Engineer: The target is cell division protein ZapA from Gammaproteobacteria, with this sequence: MPPEKQTALTIRILGRDYSIACPDGERESLLNSAEYLSRRMHAIQRKGKTLGVERIAVMAALNIARDLIAAERRLERQEAGLPATDSEITERLSQLQLHIESALKEPN

The starting minibinder is: SPGKVAARLAKLLKIAIIIAKAIYEANNGEFDDDEDEEEDEDDDSDAAQLKKALKELMKFYKENKDRMERAIKRALAQ

This is the structural model for those sequences.
Amino acid sequence: MPPEKQTALTIRILGRDYSIACPDGERESLLNSAEYLSRRMHAIQRKGKTLGVERIAVMAALNIARDLIAAERRLERQEAGLPATDSEITERLSQLQLHIESALKEPN
Amino acid sequence: SPGKVAARLAKLLKIAIIIAKAIYEANNGEFDDDEDEEEDEDDDSDAAQLKKALKELMKFYKENKDRMERAIKRALAQ
């Protein structure tokens, strides 16, 4: 999916500025998401004081992925009462968690 | 509602990956999306491990994007 037109948007995460490409028409949505992500990252930072900002960002994205899968599973149980056809997704998320935790080591 | 929560989280995940990639590039140099560049799997440096984790997150999102969008559309139609 190619972006139509992109402009540089500056966001602030944990006290530092980052420039990212932003498709036209998504600037406000991206800023709101960056603010939310910043709050999730701040919570992670409080738990792992030695983590660099890159690790915190990856961990935040992983946590959002976990919450999404949980929300999808709850939605599927509400609608159909059937087991989700998401064993592949769950396995991949578990593998992703294992790789990230192994690569980044648990915070002290 | 679970459908609205899932829709918001799917959008957030996309943005979180974009931002995580930008943060990685600010600290480690340009991020390479080439799927076949995994020759150095024994590299344990922080930058290599972060790059590998980011690639796996991006792969997870791409492989599940259509499924997530269909489930969200189903939920919002109710």

Analyst: All structures and binding changes here are computational predictions, not laboratory measurements.

Engineer: With the starting design as our template, is the predicted effect of I15L on affinity positive, negative, or null?

Analyst: Null. Ile15, on the binder's first helix, rests against the target's Leu30 and Ser33. Leucine keeps those contacts and also reaches Ala34 and Leu37, but hydrogen bonds to target Ser29 and Arg16 disappear elsewhere. The gains and losses may cancel, and the template stays as it is.

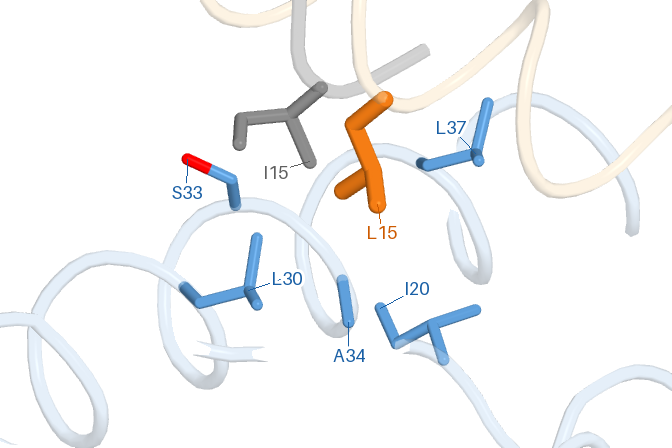
I15L beside target Leu30, Ser33, Ala34 and Leu37, with the old side chain in gray, the new one in orange and target residues in blue. These views use one predicted model apiece and draw its polar contacts as dashes; the text goes by what most predictions agree on, which may be fewer bonds.

Engineer: If K11R were made on the same helix, would you expect a stronger or weaker binder?

Analyst: Neither; the prediction is comparable to before. Binder Lys11 donates a hydrogen bond to target Ser29, whereas arginine only grazes that serine. The positive charge is preserved, and this particular bond seems to matter little.

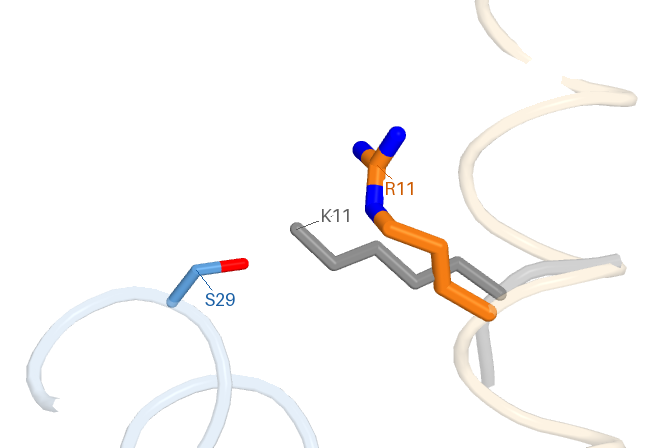
K11R next to target Ser29.

Engineer: Should the D46Q mutant, altered on the second helix, bind worse than the template?

Analyst: No, it is predicted to bind about as well. Binder Asp46 forms a salt bridge with target Arg55, while the neutral glutamine finds no lasting partner. Charge pairs exposed to water often contribute little overall, which could be the case here.

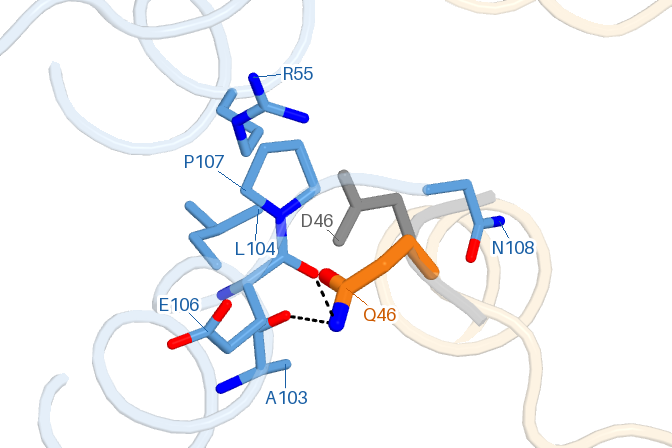
D46Q with target Arg55, Ala103, Leu104 and Glu106.

Engineer: Does N27D, on the first helix, raise or lower the predicted affinity?

Analyst: It leaves it roughly level. Binder Asn27 hydrogen bonds to target Arg16 and lies against Glu54. Aspartate loses the bond and puts a negative charge beside that glutamate. This looks unfavorable, so the contacts don't explain why it is tolerated.

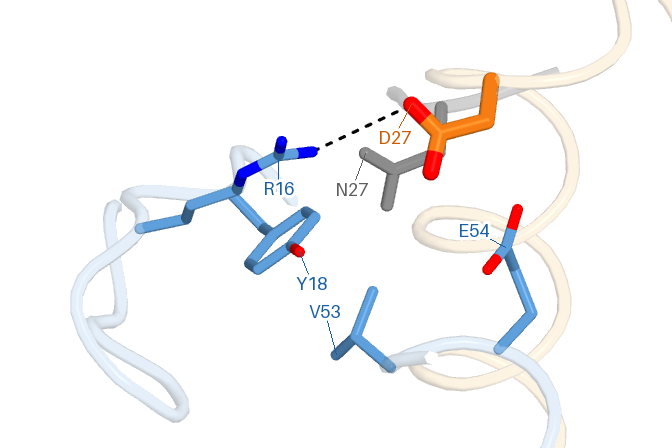
N27D among target Arg16, Tyr18, Val53 and Glu54.

Engineer: Would E63D, on the second helix, make a stronger or weaker binder?

Analyst: Neither, by the prediction. Binder Glu63 has no consistent contact with ZapA, and the shorter aspartate only brushes target Arg92. Exchanging one acid for another at the margin of the interface probably changes too little to matter.

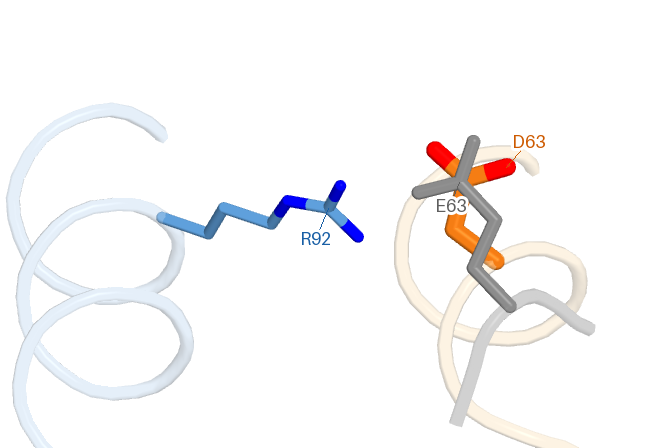
E63D near target Arg92.

Engineer: For deciding what to keep, should A26T bind worse than the template?

Analyst: No, its computed binding is much the same. Ala26, on the binder's first helix, hardly reaches target Tyr18, while the larger threonine settles against it. There appears to be room for the extra atoms but no clear reward, so alanine stays.

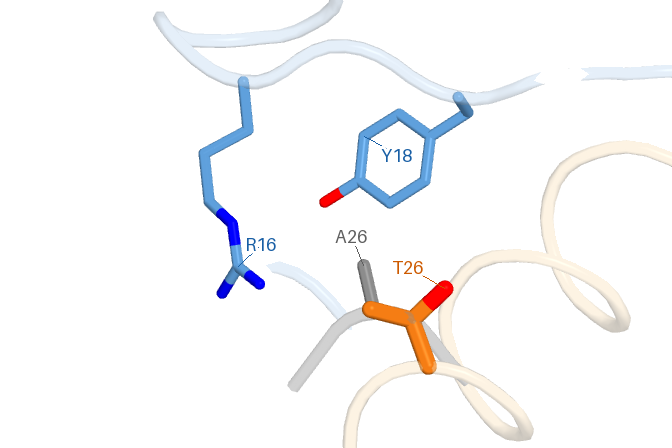
A26T beside target Arg16 and Tyr18.

Engineer: Is the effect of A20V, also on the first helix, positive, negative, or null?

Analyst: The predicted effect on affinity is null. Binder Ala20 sits against target Ala57, and valine extends to Val58 as well. Meanwhile, binder Ala16, a turn away, loses touch with target Ala61. The added bulk may simply trade one hydrophobic contact for another.

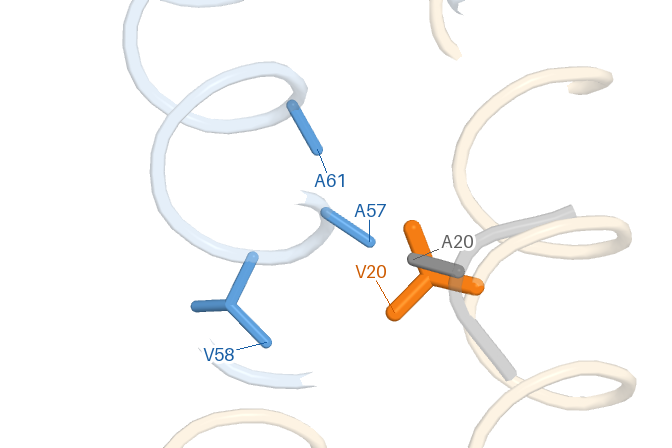
A20V with target Ala57, Val58 and Ala61.

Engineer: If L13R were made, would you call the result stronger or weaker?

Analyst: Far weaker in predicted binding. Leu13, on the binder's first helix, nestles against target Ile64 and Ala65. The mutant cannot be placed reliably on ZapA, so its contacts are unknown. A likely cause is that arginine brings a charge to a nonpolar patch that cannot replace the water it would have to shed.

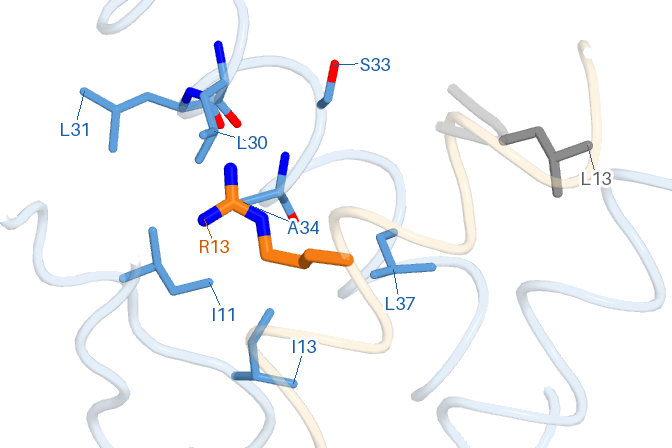
L13R overlaid on the template's pose, with target Ile11, Ile13, Leu30, Ala34 and Leu37.

Engineer: Is E56K, on the second helix, expected to bind worse than the template?

Analyst: No, about the same. Binder Glu56 leans on target Leu96, and lysine does too. Both have methylene groups that can lie against a leucine, which may be why reversing the charge at the tip makes little difference.

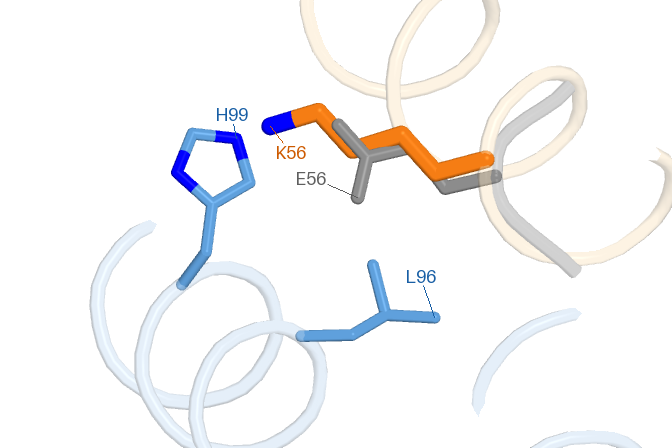
E56K near target Leu96 and His99.

Engineer: What effect does L54Y, on that same helix, have on affinity?

Analyst: A negative one is predicted. Binder Leu54 fits against target Val58, but tyrosine makes only glancing contact despite being larger. The hydrogen bond from binder Lys11 to target Ser29 also goes, though tolerated mutants lose it too. The likelier explanation is that a flat, rigid ring fits this spot less well than leucine.

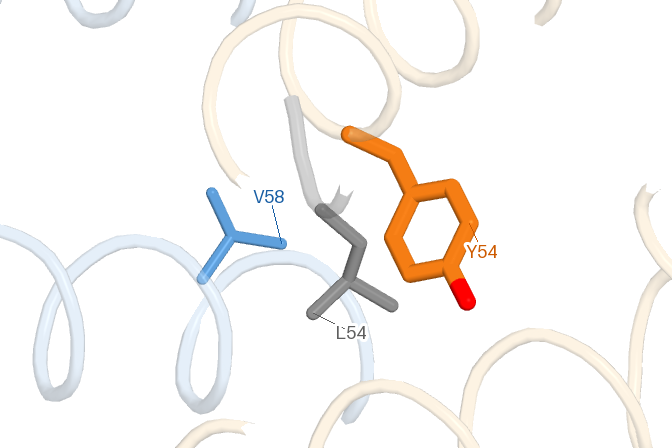
L54Y next to target Val58.

Engineer: Returning to binder position 56, would E56D strengthen or weaken binding?

Analyst: Neither; modelled binding is comparable to the template's. Aspartate still reaches target Leu96, as glutamate does. Together with the lysine mutant, this suggests that the position accepts either charge and some variation in length.

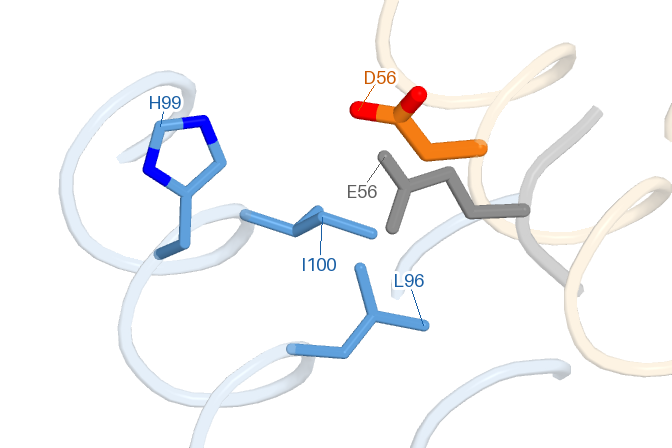
E56D with target Leu96, His99 and Ile100.

Engineer: Should the I23W mutant bind worse than the template?

Analyst: Yes, it is predicted to be far worse. Ile23, on the binder's first helix, tucks among target Tyr18, Val53 and Glu54, where a strand meets a helix. With tryptophan, no dependable bound arrangement emerges. Both residues are hydrophobic, so the trouble is probably the size and shape of the indole ring.

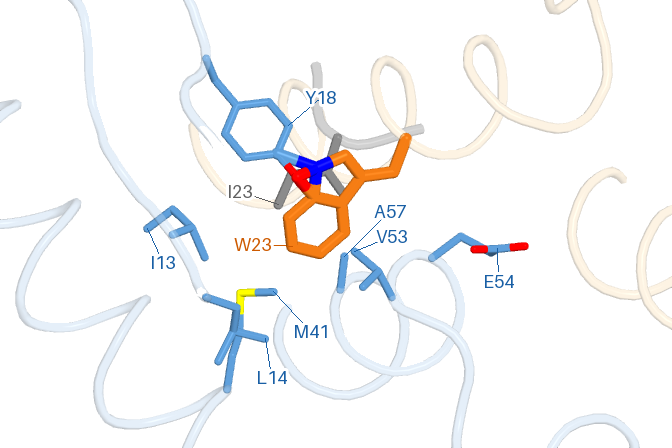
I23W among target Ile13, Tyr18, Met41, Val53 and Glu54.

Engineer: Is F60D, on the second helix, positive, negative, or null for affinity?

Analyst: Strongly negative in the prediction. Binder Phe60 lies against target Ile69 and Ile89. Aspartate loses both and only skims Leu96. A new backbone hydrogen bond between binder Ala75 and target Glu79 does not make up the difference. The isoleucines seem to need a substantial nonpolar partner, which a short, charged side chain cannot supply.

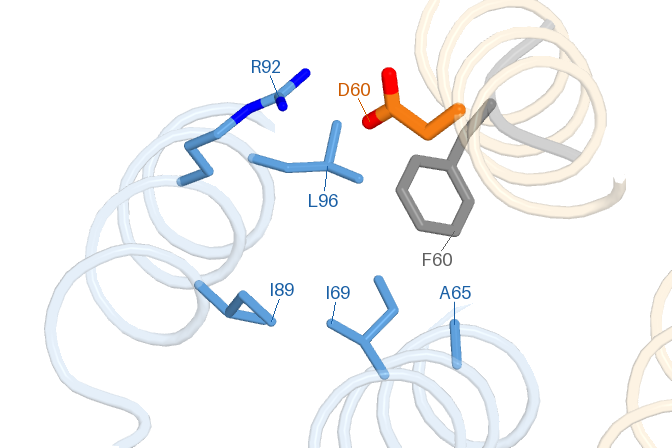
F60D with target Ala65, Ile69, Ile89, Arg92 and Leu96.

Engineer: Would L50V, on the same helix, give a stronger or weaker binder?

Analyst: A stronger one is predicted, and this mutant becomes the template. Binder Leu50 touches target Glu54, Arg55 and Leu104. The shorter valine stays against Glu54 and Arg55 but gives up Leu104. Nothing new is gained, so the contacts alone don't account for the improvement.

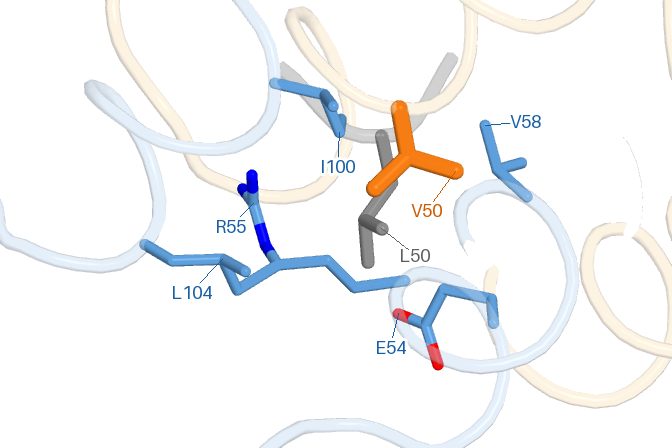
L50V beside target Glu54, Arg55, Val58, Ile100 and Leu104.

Engineer: With Val50 in the binder, should adding A16Y make it bind worse?

Analyst: Yes, computed binding is far worse. Ala16, on the binder's first helix, sits against target Leu37 and Ala61. Tyrosine keeps those, adds Tyr36, Ala60 and Ile64, and hydrogen bonds to the backbone of Leu37. More contact need not mean a better fit: the ring may crowd a place where alanine lets the helices approach closely.

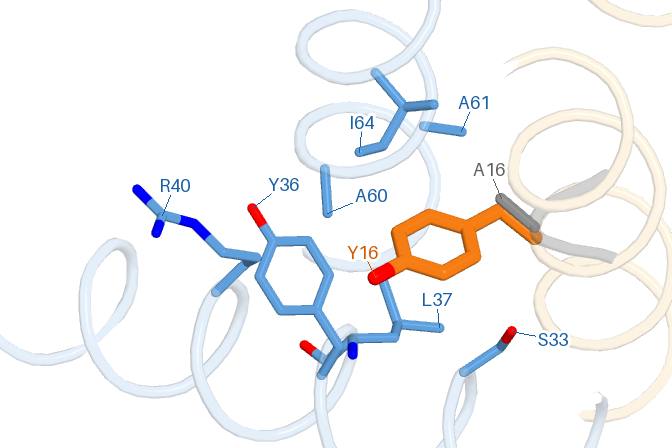
A16Y among target Tyr36, Leu37, Ala60, Ala61 and Ile64.

Engineer: Back at binder position 15, is the effect of I15N positive, negative, or null?

Analyst: Positive for predicted affinity, so Asn15 joins Val50 in the template. Isoleucine offers only nonpolar contact to target Leu30 and Ser33. Asparagine stays against both while hydrogen bonding to the side chains of Ser29 and Ser33 and to the backbone of Ser29. Since leucine's broader packing brings no gain here, satisfying those polar groups is the likely benefit.

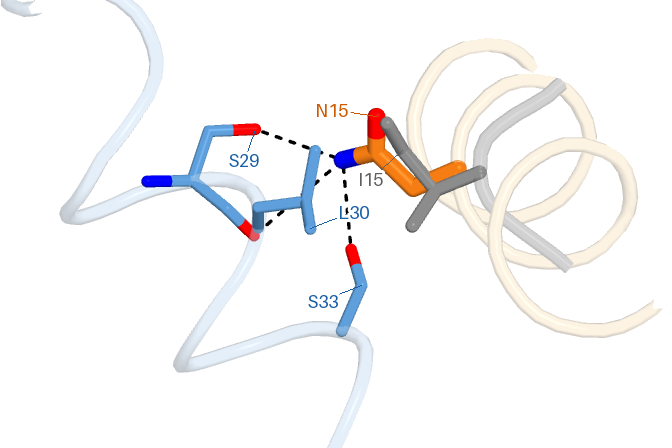
I15N with target Ser29, Leu30 and Ser33.

Engineer: If Q49R were made on the second helix, would you expect stronger or weaker binding?

Analyst: Neither; it is predicted to be comparable. In the current template, binder Gln49 hydrogen bonds to target Arg55. Arginine instead lies against target Ala103 and bonds to its backbone. One polar interaction seems to substitute for another, and glutamine is retained.

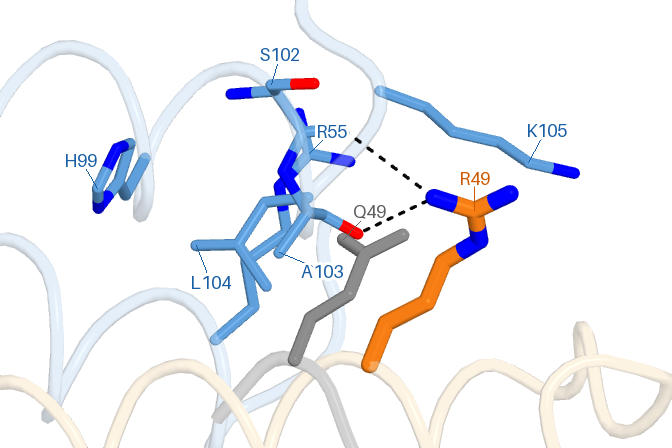
Q49R near target Arg55, His99 and Ala103.

Engineer: Should A10L, on the first helix, bind worse than the template?

Analyst: No, it is expected to bind better, and the mutation is carried forward. Binder Ala10 already meets target Leu68, and leucine offers the same partner a larger hydrophobic surface. Elsewhere, binder Leu57 picks up target Leu62, and binder Met68 picks up target Glu72. Fuller packing here may help both binder helices settle onto ZapA.

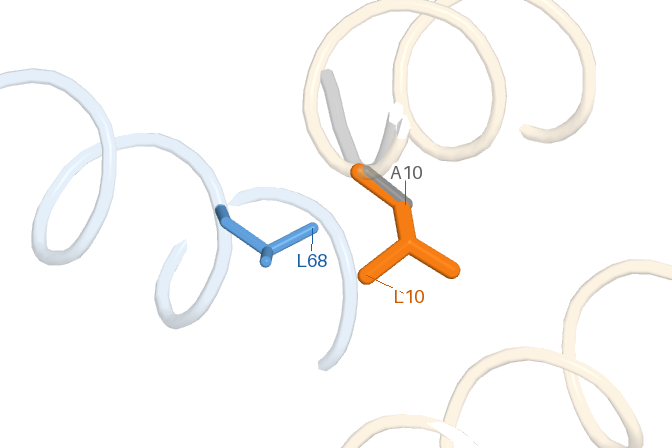
A10L next to target Leu68.

Engineer: What about V50L, which restores the binder's starting residue: positive, negative, or null?

Analyst: Null for predicted affinity, so valine stays. Binder Val50 contacts target Glu54 and Arg55, and leucine now adds Val58 and Ile100, while binder Phe60 loses target Ala65. Valine's earlier advantage does not show with Leu10 and Asn15 in the binder, so the preference may depend on the surrounding sequence.

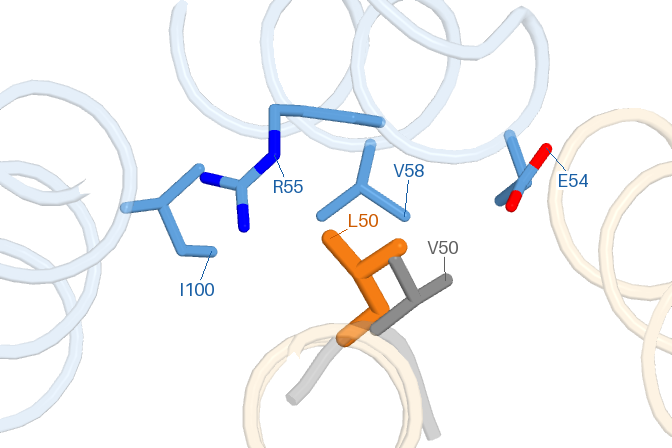
V50L with target Glu54, Arg55, Val58 and Ile100.

Engineer: Which design comes out best overall?

Analyst: The one carrying A10L, I15N and L50V. It is predicted to bind far better than the starting design, with a confidently modelled interface. Its sequence is: SPGKVAARLLKLLKNAIIIAKAIYEANNGEFDDDEDEEEDEDDDSDAAQVKKALKELMKFYKENKDRMERAIKRALAQ

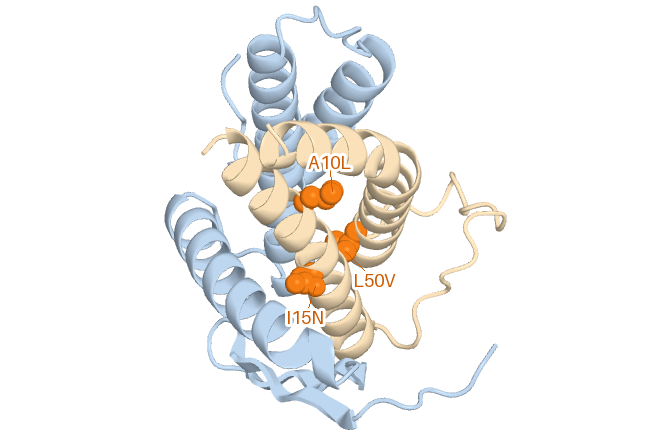
The whole final complex, with ZapA in pale blue, the binder in pale orange, and binder side chains Leu10, Asn15 and Val50 as orange spheres.

Engineer: What does this target want from a binder?

Analyst: The predictions favor a closely fitted hydrophobic face across both helices. On the first, binder Leu13 meets target Ile64 and Ala65, binder Ile23 fits by target Tyr18 and Val53, and binder Leu10 serves target Leu68 better than alanine does. On the second, they favor a large nonpolar residue like Phe60 against target Ile69 and Ile89, and leucine over tyrosine at binder position 54. Valine or leucine suits binder position 50 in the final background.

Polarity is favored where it finds partners, as binder Asn15 does with target Ser29 and Ser33. Binder position 16 appears to need a small side chain, while 20 and 26 accept modest growth. The polar and charged substitutions at binder positions 11, 27, 46, 49, 56 and 63 make little predicted difference. The predictions argue most strongly against putting a charge in place of binder Leu13 or Phe60, or a bulky ring in place of binder Ala16 or Ile23.